# Shaping a nanobody against a DUF86 domain-containing protein

The target is a DUF86 domain-containing protein: MYSQRAMGRVEIIRKKIEFINNIVDEKGSVTEALEDEQNARAAILMHLTVIAEQFDKLLHSGELDILSNFEKEDIKGSYELRNFIAHDYEGIDFYIVEEVINERLPIIYNGAIEALK

The starting binder is a nanobody: QVQLVESVGGLVQPGDSLRLSCAASGPNFGTYNMAWFRQVPGKEREFVSHIDFTGRTKYADSVEGRFTISRDSAKRTVYLQMNTLAPEDTAAYYCAAARGIIGMPQRPEKYDSWGQGTLVTVSS

Structure prediction before any mutation:
């Protein structure tokens, strides 16, 4: 149904969410993971950046069919968060990052699974 | 926020199998982590098994290899297949749910929704 390139990008999204899930499991909570500035926080933010990059690539390549498995608000939010990580790290609101991890990543994960069926 | 209803338990003999189900009602079933706990009167709830929203499972040492947790998203149901039951498995079994990405899923305080419990008795 979808191109191999588009499928590969969604596969990366799925995998990075699983990595964040694993990091949180190791630290005991999202809050504790984000408090570990030296290791877990940096890893989580990098995975979120990679997720945003995949959405950006799908959007700019015109892969709108596979993107229909995701909410437009989540795609836009990923780009906004990446901009904070890249350009205004001190301005990152970690309460918002925690909300994204808790409330949005599972929804995005389910969209990725659906796309890859 | 999600409501959970366990299946009827039962009285079984050692070595028997029993399958519990837990029907979930409410939005966004696919984003929930689901777990089973059990409680013997006078003791705290004990972790039995967990399946997170990615499908990854965890088991208490005392049940690993004998019990299997699974979920059916279409039926909005989580299952606990209990094989090779022994008298020490006698307890009230509770289904539990938590949204989002959680760590330390064996801790009962991580879960915000609970079923009413169902009694499983394994005769001696």
């Amino acid at each position: 149904m979808y191109s191999q390139r588009a499928m590969g990008r969604v596969e990366i999204i799925r995998k990075k969410i699983e990595f964040i899930n694993n990091i949180v499991d190791e630290k005991g909570s999202v809050t504790e993971a984000l408090e570990d500035e030296q290791n877990a926080r940096a890893a989580i933010l990098m995975h979120l950046t990679v997720i945003a990059e995949q959405f950006d690539k799908l959007l700019h390549s015109g892969e709108l069919d596979i993107l229909s498995n995701f909410e437009k608000e989540d795609i836009k939010g990923s780009y906004e968060l990446r901009n904070f990580i890249a350009h205004d790290y001190e301005g990152i609101d970690f309460y918002i990052v925690e909300e994204v991890i808790n409330e949005r990543l599972p929804i995005i994960y389910n969209g990725a699974i659906e796309a890859l069926k | 926020q999600v409501q959970l209803v366990e299946s009827v338990g039962g009285l079984v003999q050692p070595g028997d199998s029993l399958r519990l189900s837990c029907a979930a009602s409410g939005p966004n079933f696919g984003t929930y982590n689901m777990a089973w706990f059990r409680q013997v009167p006078g003791k705290e709830r004990e972790f039995v098994s967990h399946i997170d929203f990615t499908g990854r499972t965890k088991y208490a040492d005392s049940v690993e290899g004998r019990f299997t947790i699974s979920r059916d998203s279409a039926k909005r149901t989580v299952y606990l297949q209990m094989n090779t039951l022994a008298p020490e498995d006698t307890a009230a079994y509770y289904c539990a749910a938590a949204r989002g990405i959680i760590g330390m899923p064996q801790r009962p305080e991580k879960y915000d929704s609970w079923g009413q419990g169902t009694l499983v008795t394994v005769s001696s």

All structures and binding effects here come from computation, not experiment. Numbering runs sequentially along each chain, without an antibody scheme.

The nanobody sits on a largely helical surface. In CDR1, Gly30 and Thr31 meet target Pro106, Ile107 and Asn110. In CDR2, Phe53 and Thr54 lean on target Tyr109, while Asp52, Arg56 and Lys58 make polar contacts with target Asn21, Asn22 and Asp25. In CDR3, Ile101 nestles among target Asn21, Val24, Ile101 and Leu105, Arg99 pairs with target Glu103, and Met104 and Lys110 reach the target loop at Gly28.

Every change is made on the binder's running best, initially this design.

## 1. Phe53→Leu/Arg56→Ser

Phe53 rests against target Ile17, Pro106 and Tyr109, and Arg56 hydrogen-bonds to target Asn22. The variant is predicted to bind far less tightly than the running best. It has no reliable placement on the target. Both side chains shrink, plausibly costing packing and polar reach.

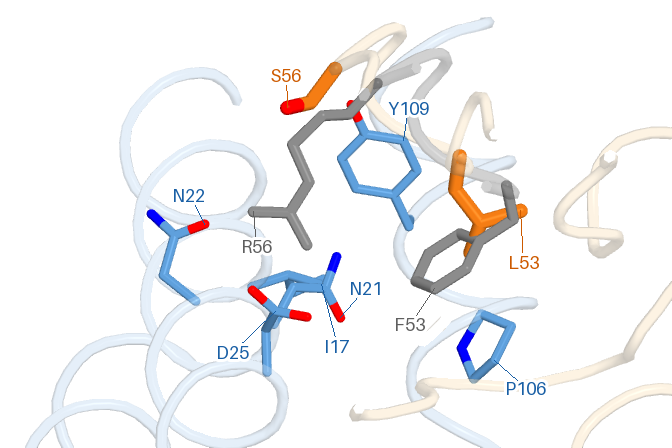
Phe53→Leu/Arg56→Ser near target Ile17, Asn22, Pro106 and Tyr109, with old side chains gray, new ones orange and target residues blue. Only one of the repeated predictions is pictured each time, with dashes for its possible hydrogen bonds; the text goes by what most predictions agree on, which may be fewer bonds.

## 2. Phe53→Val/Ile101→Leu

Phe53 changes again, now with binder Ile101, which contacts target Asn21, Val24, Ile101 and Leu105. Predicted binding is sharply down against the running best. No dependable arrangement emerges. Both replacements are hydrophobic, suggesting that shape matters at one or both sites.

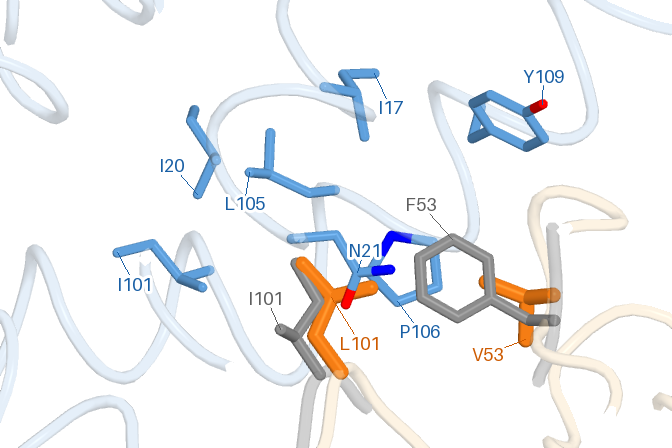
Phe53→Val/Ile101→Leu near target Ile17, Ile101, Leu105 and Tyr109.

## 3. Thr31→Asp/Ile102→Tyr

Thr31 lies on target Pro106 and Ile107, while Ile102 grazes target Val24. The pair is computed to be strongly affinity-reducing. The binding geometry is uncertain, but either a charge against nonpolar residues or the added ring could be responsible.

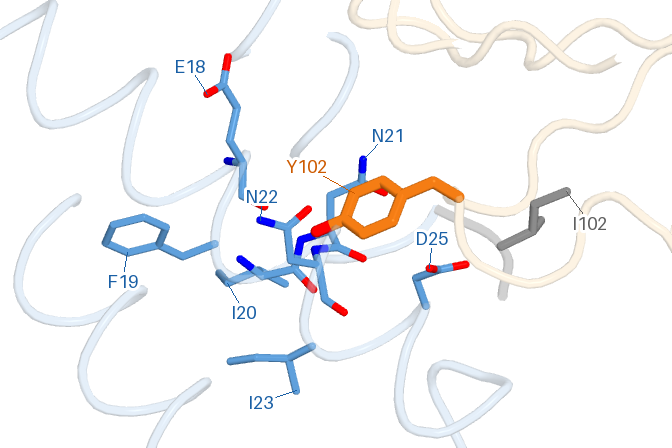
Ile102→Tyr, overlaid on the running best's pose, near target Asn21, Asn22 and Asp25.

## 4. Lys58→His/Lys110→Ser

Lys58 forms a salt bridge with target Asp25, and Lys110 hydrogen-bonds to the backbone of target Gly28. Of the two designs, the better predicted binder is the running best, by far. Neither new residue holds a lasting contact, although binder Met104 gains a backbone-to-backbone hydrogen bond with Gly28. The shorter side chains probably cannot span the gaps.

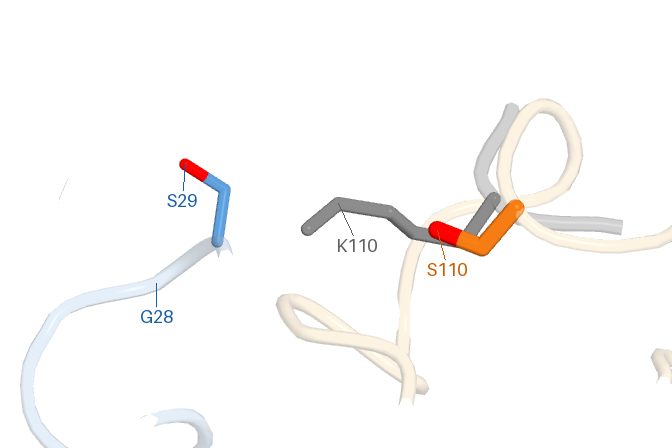
Lys110→Ser beside target Gly28 and Ser29.

## 5. Thr54→Asn/Arg56→His

Thr54 touches target Tyr109, and Arg56 bonds to target Asn22. This variant is expected to bind much less tightly than the running best. Its position is unresolved. Both variants lacking Arg56 fare badly, hinting that its reach matters, but neither isolates it.

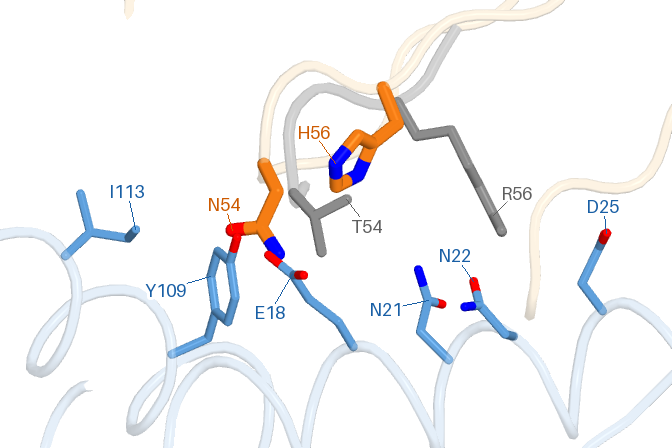
Thr54→Asn/Arg56→His, overlaid on the running best's pose, near target Glu18, Asn22 and Tyr109.

## 6. Gly30→Asp/Asp52→Asn

The Gly30 backbone hydrogen-bonds to target Asn110, and Asp52 bonds to target Asn21. Modelled binding falls steeply against the running best. Without a trustworthy complex, lost glycine flexibility and altered charge both remain possible causes.

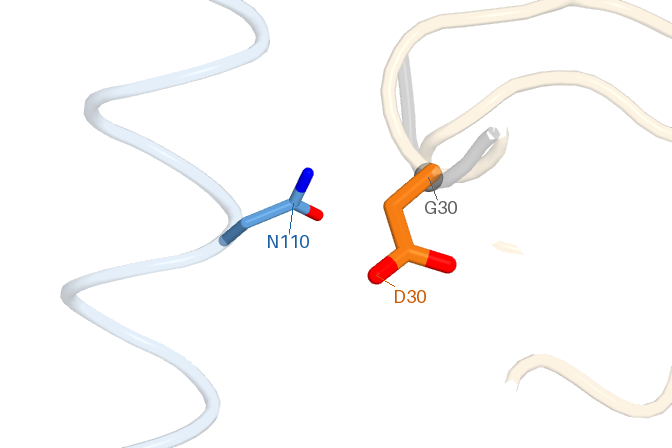
Gly30→Asp beside target Asn110.

## 7. Gly30→Ala/Thr54→Gln

Gly30 offers its backbone to target Asn110, while Thr54 leans on target Tyr109. The prediction labels this pair affinity-reducing. Ala30 only brushes Asn110. Gln54 keeps Tyr109, adds target Glu18 and hydrogen-bonds to target Asn21, which binder Phe53 now also contacts. The lost backbone bond may outweigh these additions: extra contacts need not improve a design.

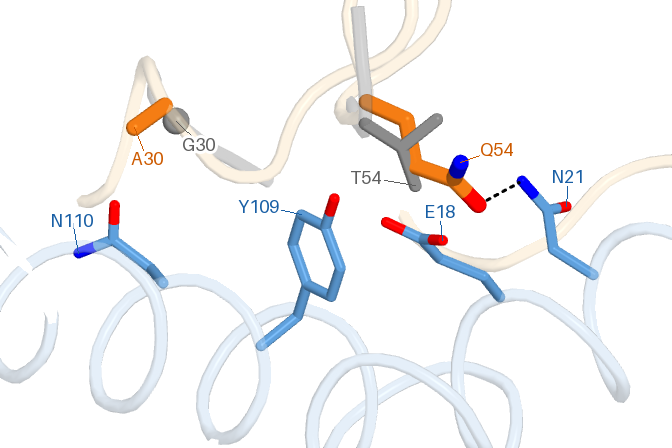
Gly30→Ala/Thr54→Gln with target Glu18, Asn21, Tyr109 and Asn110.

## 8. Pro105→Ile

Pro105, in CDR3, makes only glancing contact with target Asp25. Between variant and running best, the better predicted binder is the variant, so the change is carried forward. Ile105 is just as peripheral, though binder Phe53 gains packing against target Asn21. The local contacts do not explain the improvement; removing proline's constraint may let the loop settle differently.

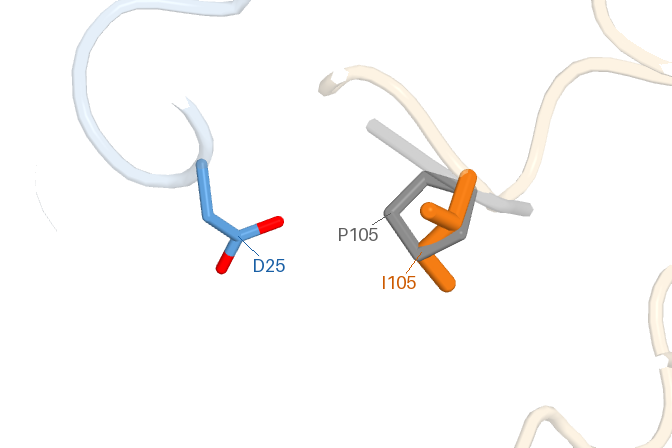
Pro105→Ile beside target Asp25.

## 9. Asp52→Gln/Met104→Gln

Asp52 hydrogen-bonds to target Asn21, and Met104 lies against target Gly28, their backbones hydrogen-bonded. The variant is predicted to bind more tightly than the running best, and both changes stay.

Gln52 retains the Asn21 bond. Gln104 still covers Gly28, but its backbone now bonds to target Asp25. Binder Lys58 loses its salt bridge with Asp25, and binder Phe53 leaves Asn21. Neutral amides may suit this polar patch, particularly by removing a negative charge near an acidic surface, but neither change can be credited alone.

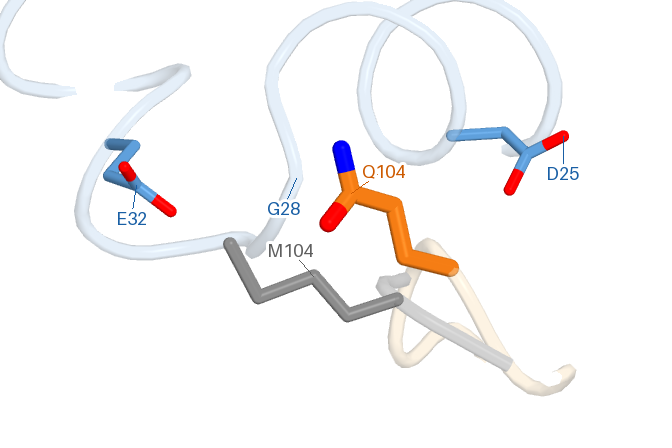
Met104→Gln with target Asp25, Gly28 and Glu32.

## 10. Arg99→Phe/Ile105→Pro

Arg99 forms a salt bridge with target Glu103, and Ile105 skims target Asp25. Computed binding is up, and this variant becomes the running best, with proline restored.

Phe99 trades the salt bridge for packing against target Pro106 and Ile107, while Pro105 remains marginal. Binder Thr31 adds target Asn110, and binder Phe53 exchanges target Pro106 for Asn21. Covering a nonpolar patch with a ring plausibly repays more than an ion pair that competes with water, though the change is not isolated.

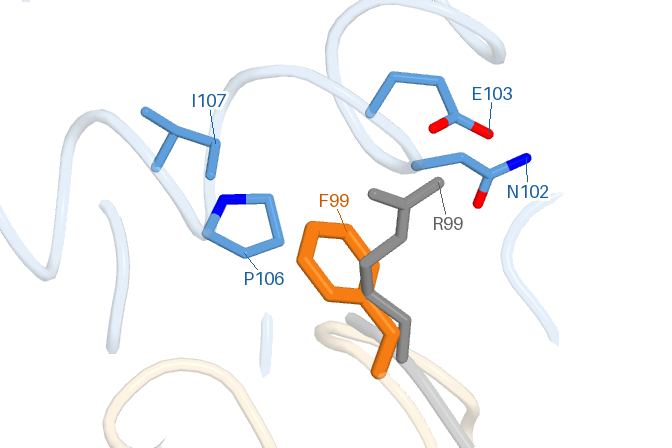
Arg99→Phe with target Asn102, Glu103, Pro106 and Ile107.

## 11. Asn28→Asp/Ile102→Met

Asn28 brushes target Ile107, and Ile102 lightly meets target Val24, Gly28 and Ser29. The pair is modelled as affinity-reducing. Both replacements stay at the fringe. Binder Phe53 and Thr54 gain packing, but hydrogen bonds from Gln52 to target Asp25 and from Lys110 to target Gly28 disappear. Peripheral changes may thus disturb polar contacts elsewhere.

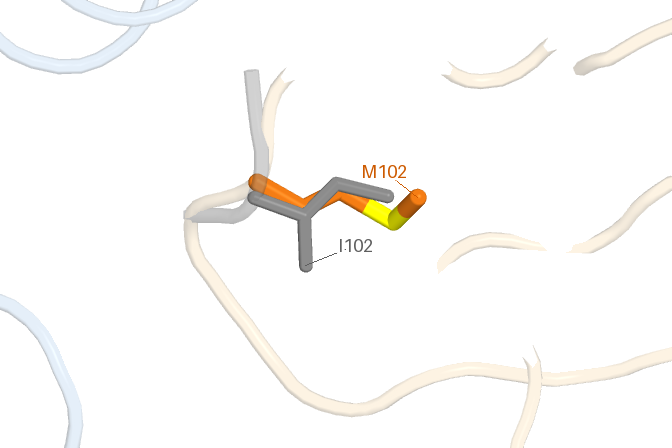
Ile102→Met, with no target residue near enough to be drawn.

## 12. Thr31→Val/Phe99→Ile

Thr31 and Phe99 share target Pro106 and Ile107, and Thr31 also reaches target Asn110. Of the two designs, the running best is expected to bind better. Val31 keeps the nonpolar contacts but loses Asn110, and Ile99 makes no persistent contact. Binder Phe53 shifts from target Asn21 back to Pro106. Isoleucine probably lacks the ring's reach, and threonine's hydroxyl may also matter.

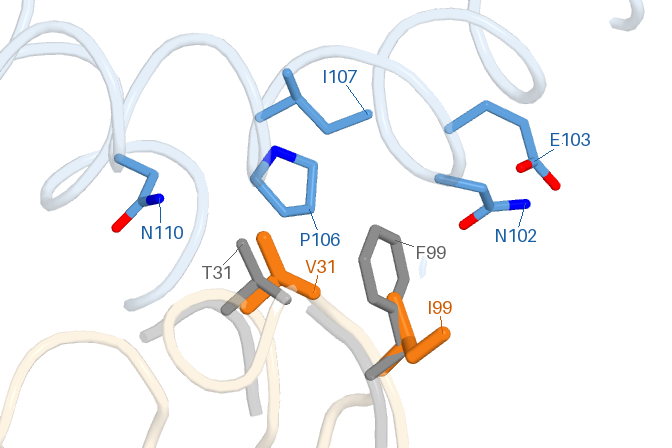
Thr31→Val/Phe99→Ile near target Pro106, Ile107 and Asn110.

## 13. Gly30→Ala/Gly103→His

Gly30 now just grazes target Asn110, while Gly103 skirts target Val24, Asp25, Gly28 and Ser29. The variant is predicted to bind far more weakly than the running best. No convincing complex appears. Histidine may crowd the target loop, although every variant replacing Gly30 also loses ground.

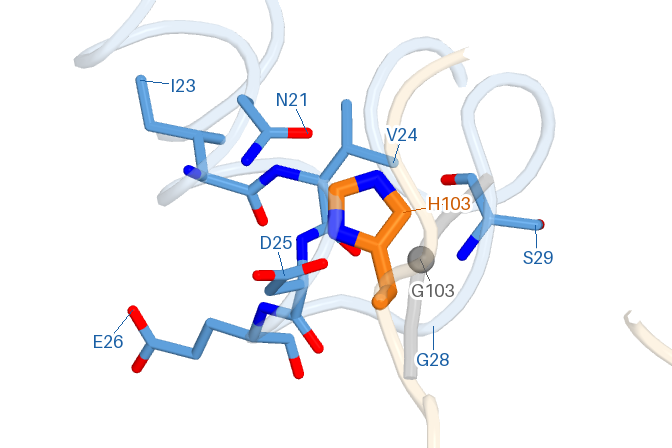
Gly103→His, overlaid on the running best's pose, near target Val24, Asp25, Gly28 and Ser29.

## 14. Gly100→Leu

Gly100 makes faint contact with target Pro106. With this change alone, predicted binding drops far below the running best. The nanobody cannot be placed with confidence. Glycine probably permits a close approach or backbone shape that leucine cannot, so sparse contact need not mean spare room.

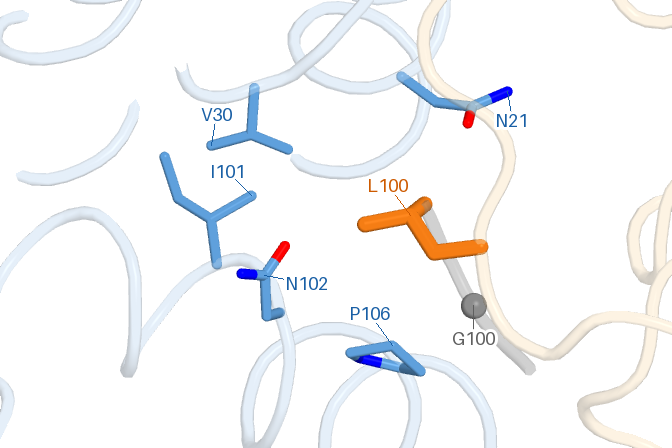
Gly100→Leu, overlaid on the running best's pose, near target Ile101, Asn102 and Pro106.

## 15. Phe53→His

Phe53 now sits against target Asn21 and Tyr109. The change is computed to be severely affinity-reducing, and it leaves no well-defined pose. Histidine is aromatic but smaller and more polar. Alongside the leucine and valine variants, this suggests a need for a large nonpolar ring.

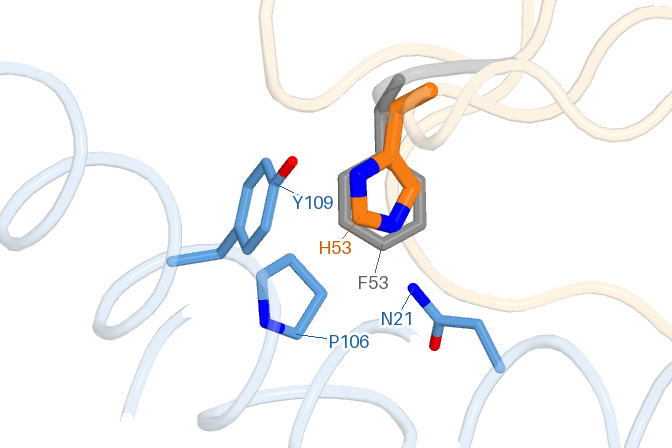
Phe53→His with target Asn21, Pro106 and Tyr109.

## The best design and what the target wants

Variant 10 is the overall best: QVQLVESVGGLVQPGDSLRLSCAASGPNFGTYNMAWFRQVPGKEREFVSHIQFTGRTKYADSVEGRFTISRDSAKRTVYLQMNTLAPEDTAAYYCAAAFGIIGQPQRPEKYDSWGQGTLVTVSS

It differs from the start by Asp52→Gln/Arg99→Phe/Met104→Gln and is predicted to bind far better, through a confidently modelled interface.

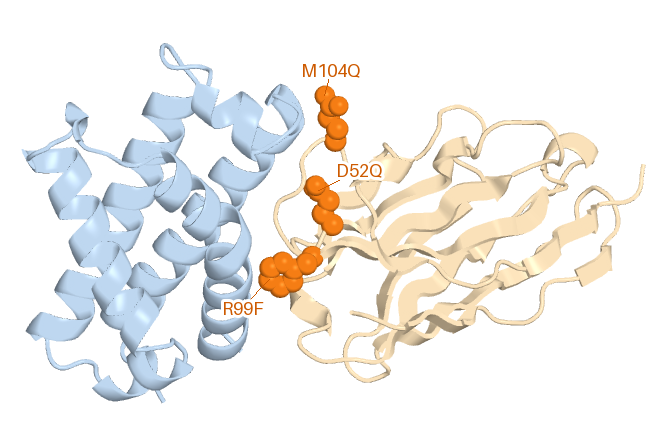
The final complex, with the target pale blue, the binder pale orange and side chains that differ from the start as orange spheres.

The predictions favor hydrophobic anchors on the binder: Phe53 against target Tyr109 and Asn21, Phe99 with Thr31 over target Pro106 and Ile107, and Ile101 against target Val24, Ile101 and Leu105.

Around these, they favor polar partners: Gln52 for target Asn21 and Asp25, Thr54 by target Glu18 and Tyr109, a long Arg56 for target Asn22, and Gln104 and Lys110 at the target's Asp25 to Gly28 stretch. Most of these preferences rest on paired changes. Neither starting salt bridge survives in the best design.

The predictions argue most directly against a smaller, more polar ring at binder position 53 and against bulk at position 100. More tentatively, they favor keeping binder Gly30 and Gly103, avoiding negative charge in CDR1, and leaving Arg56 and Lys110 at full length.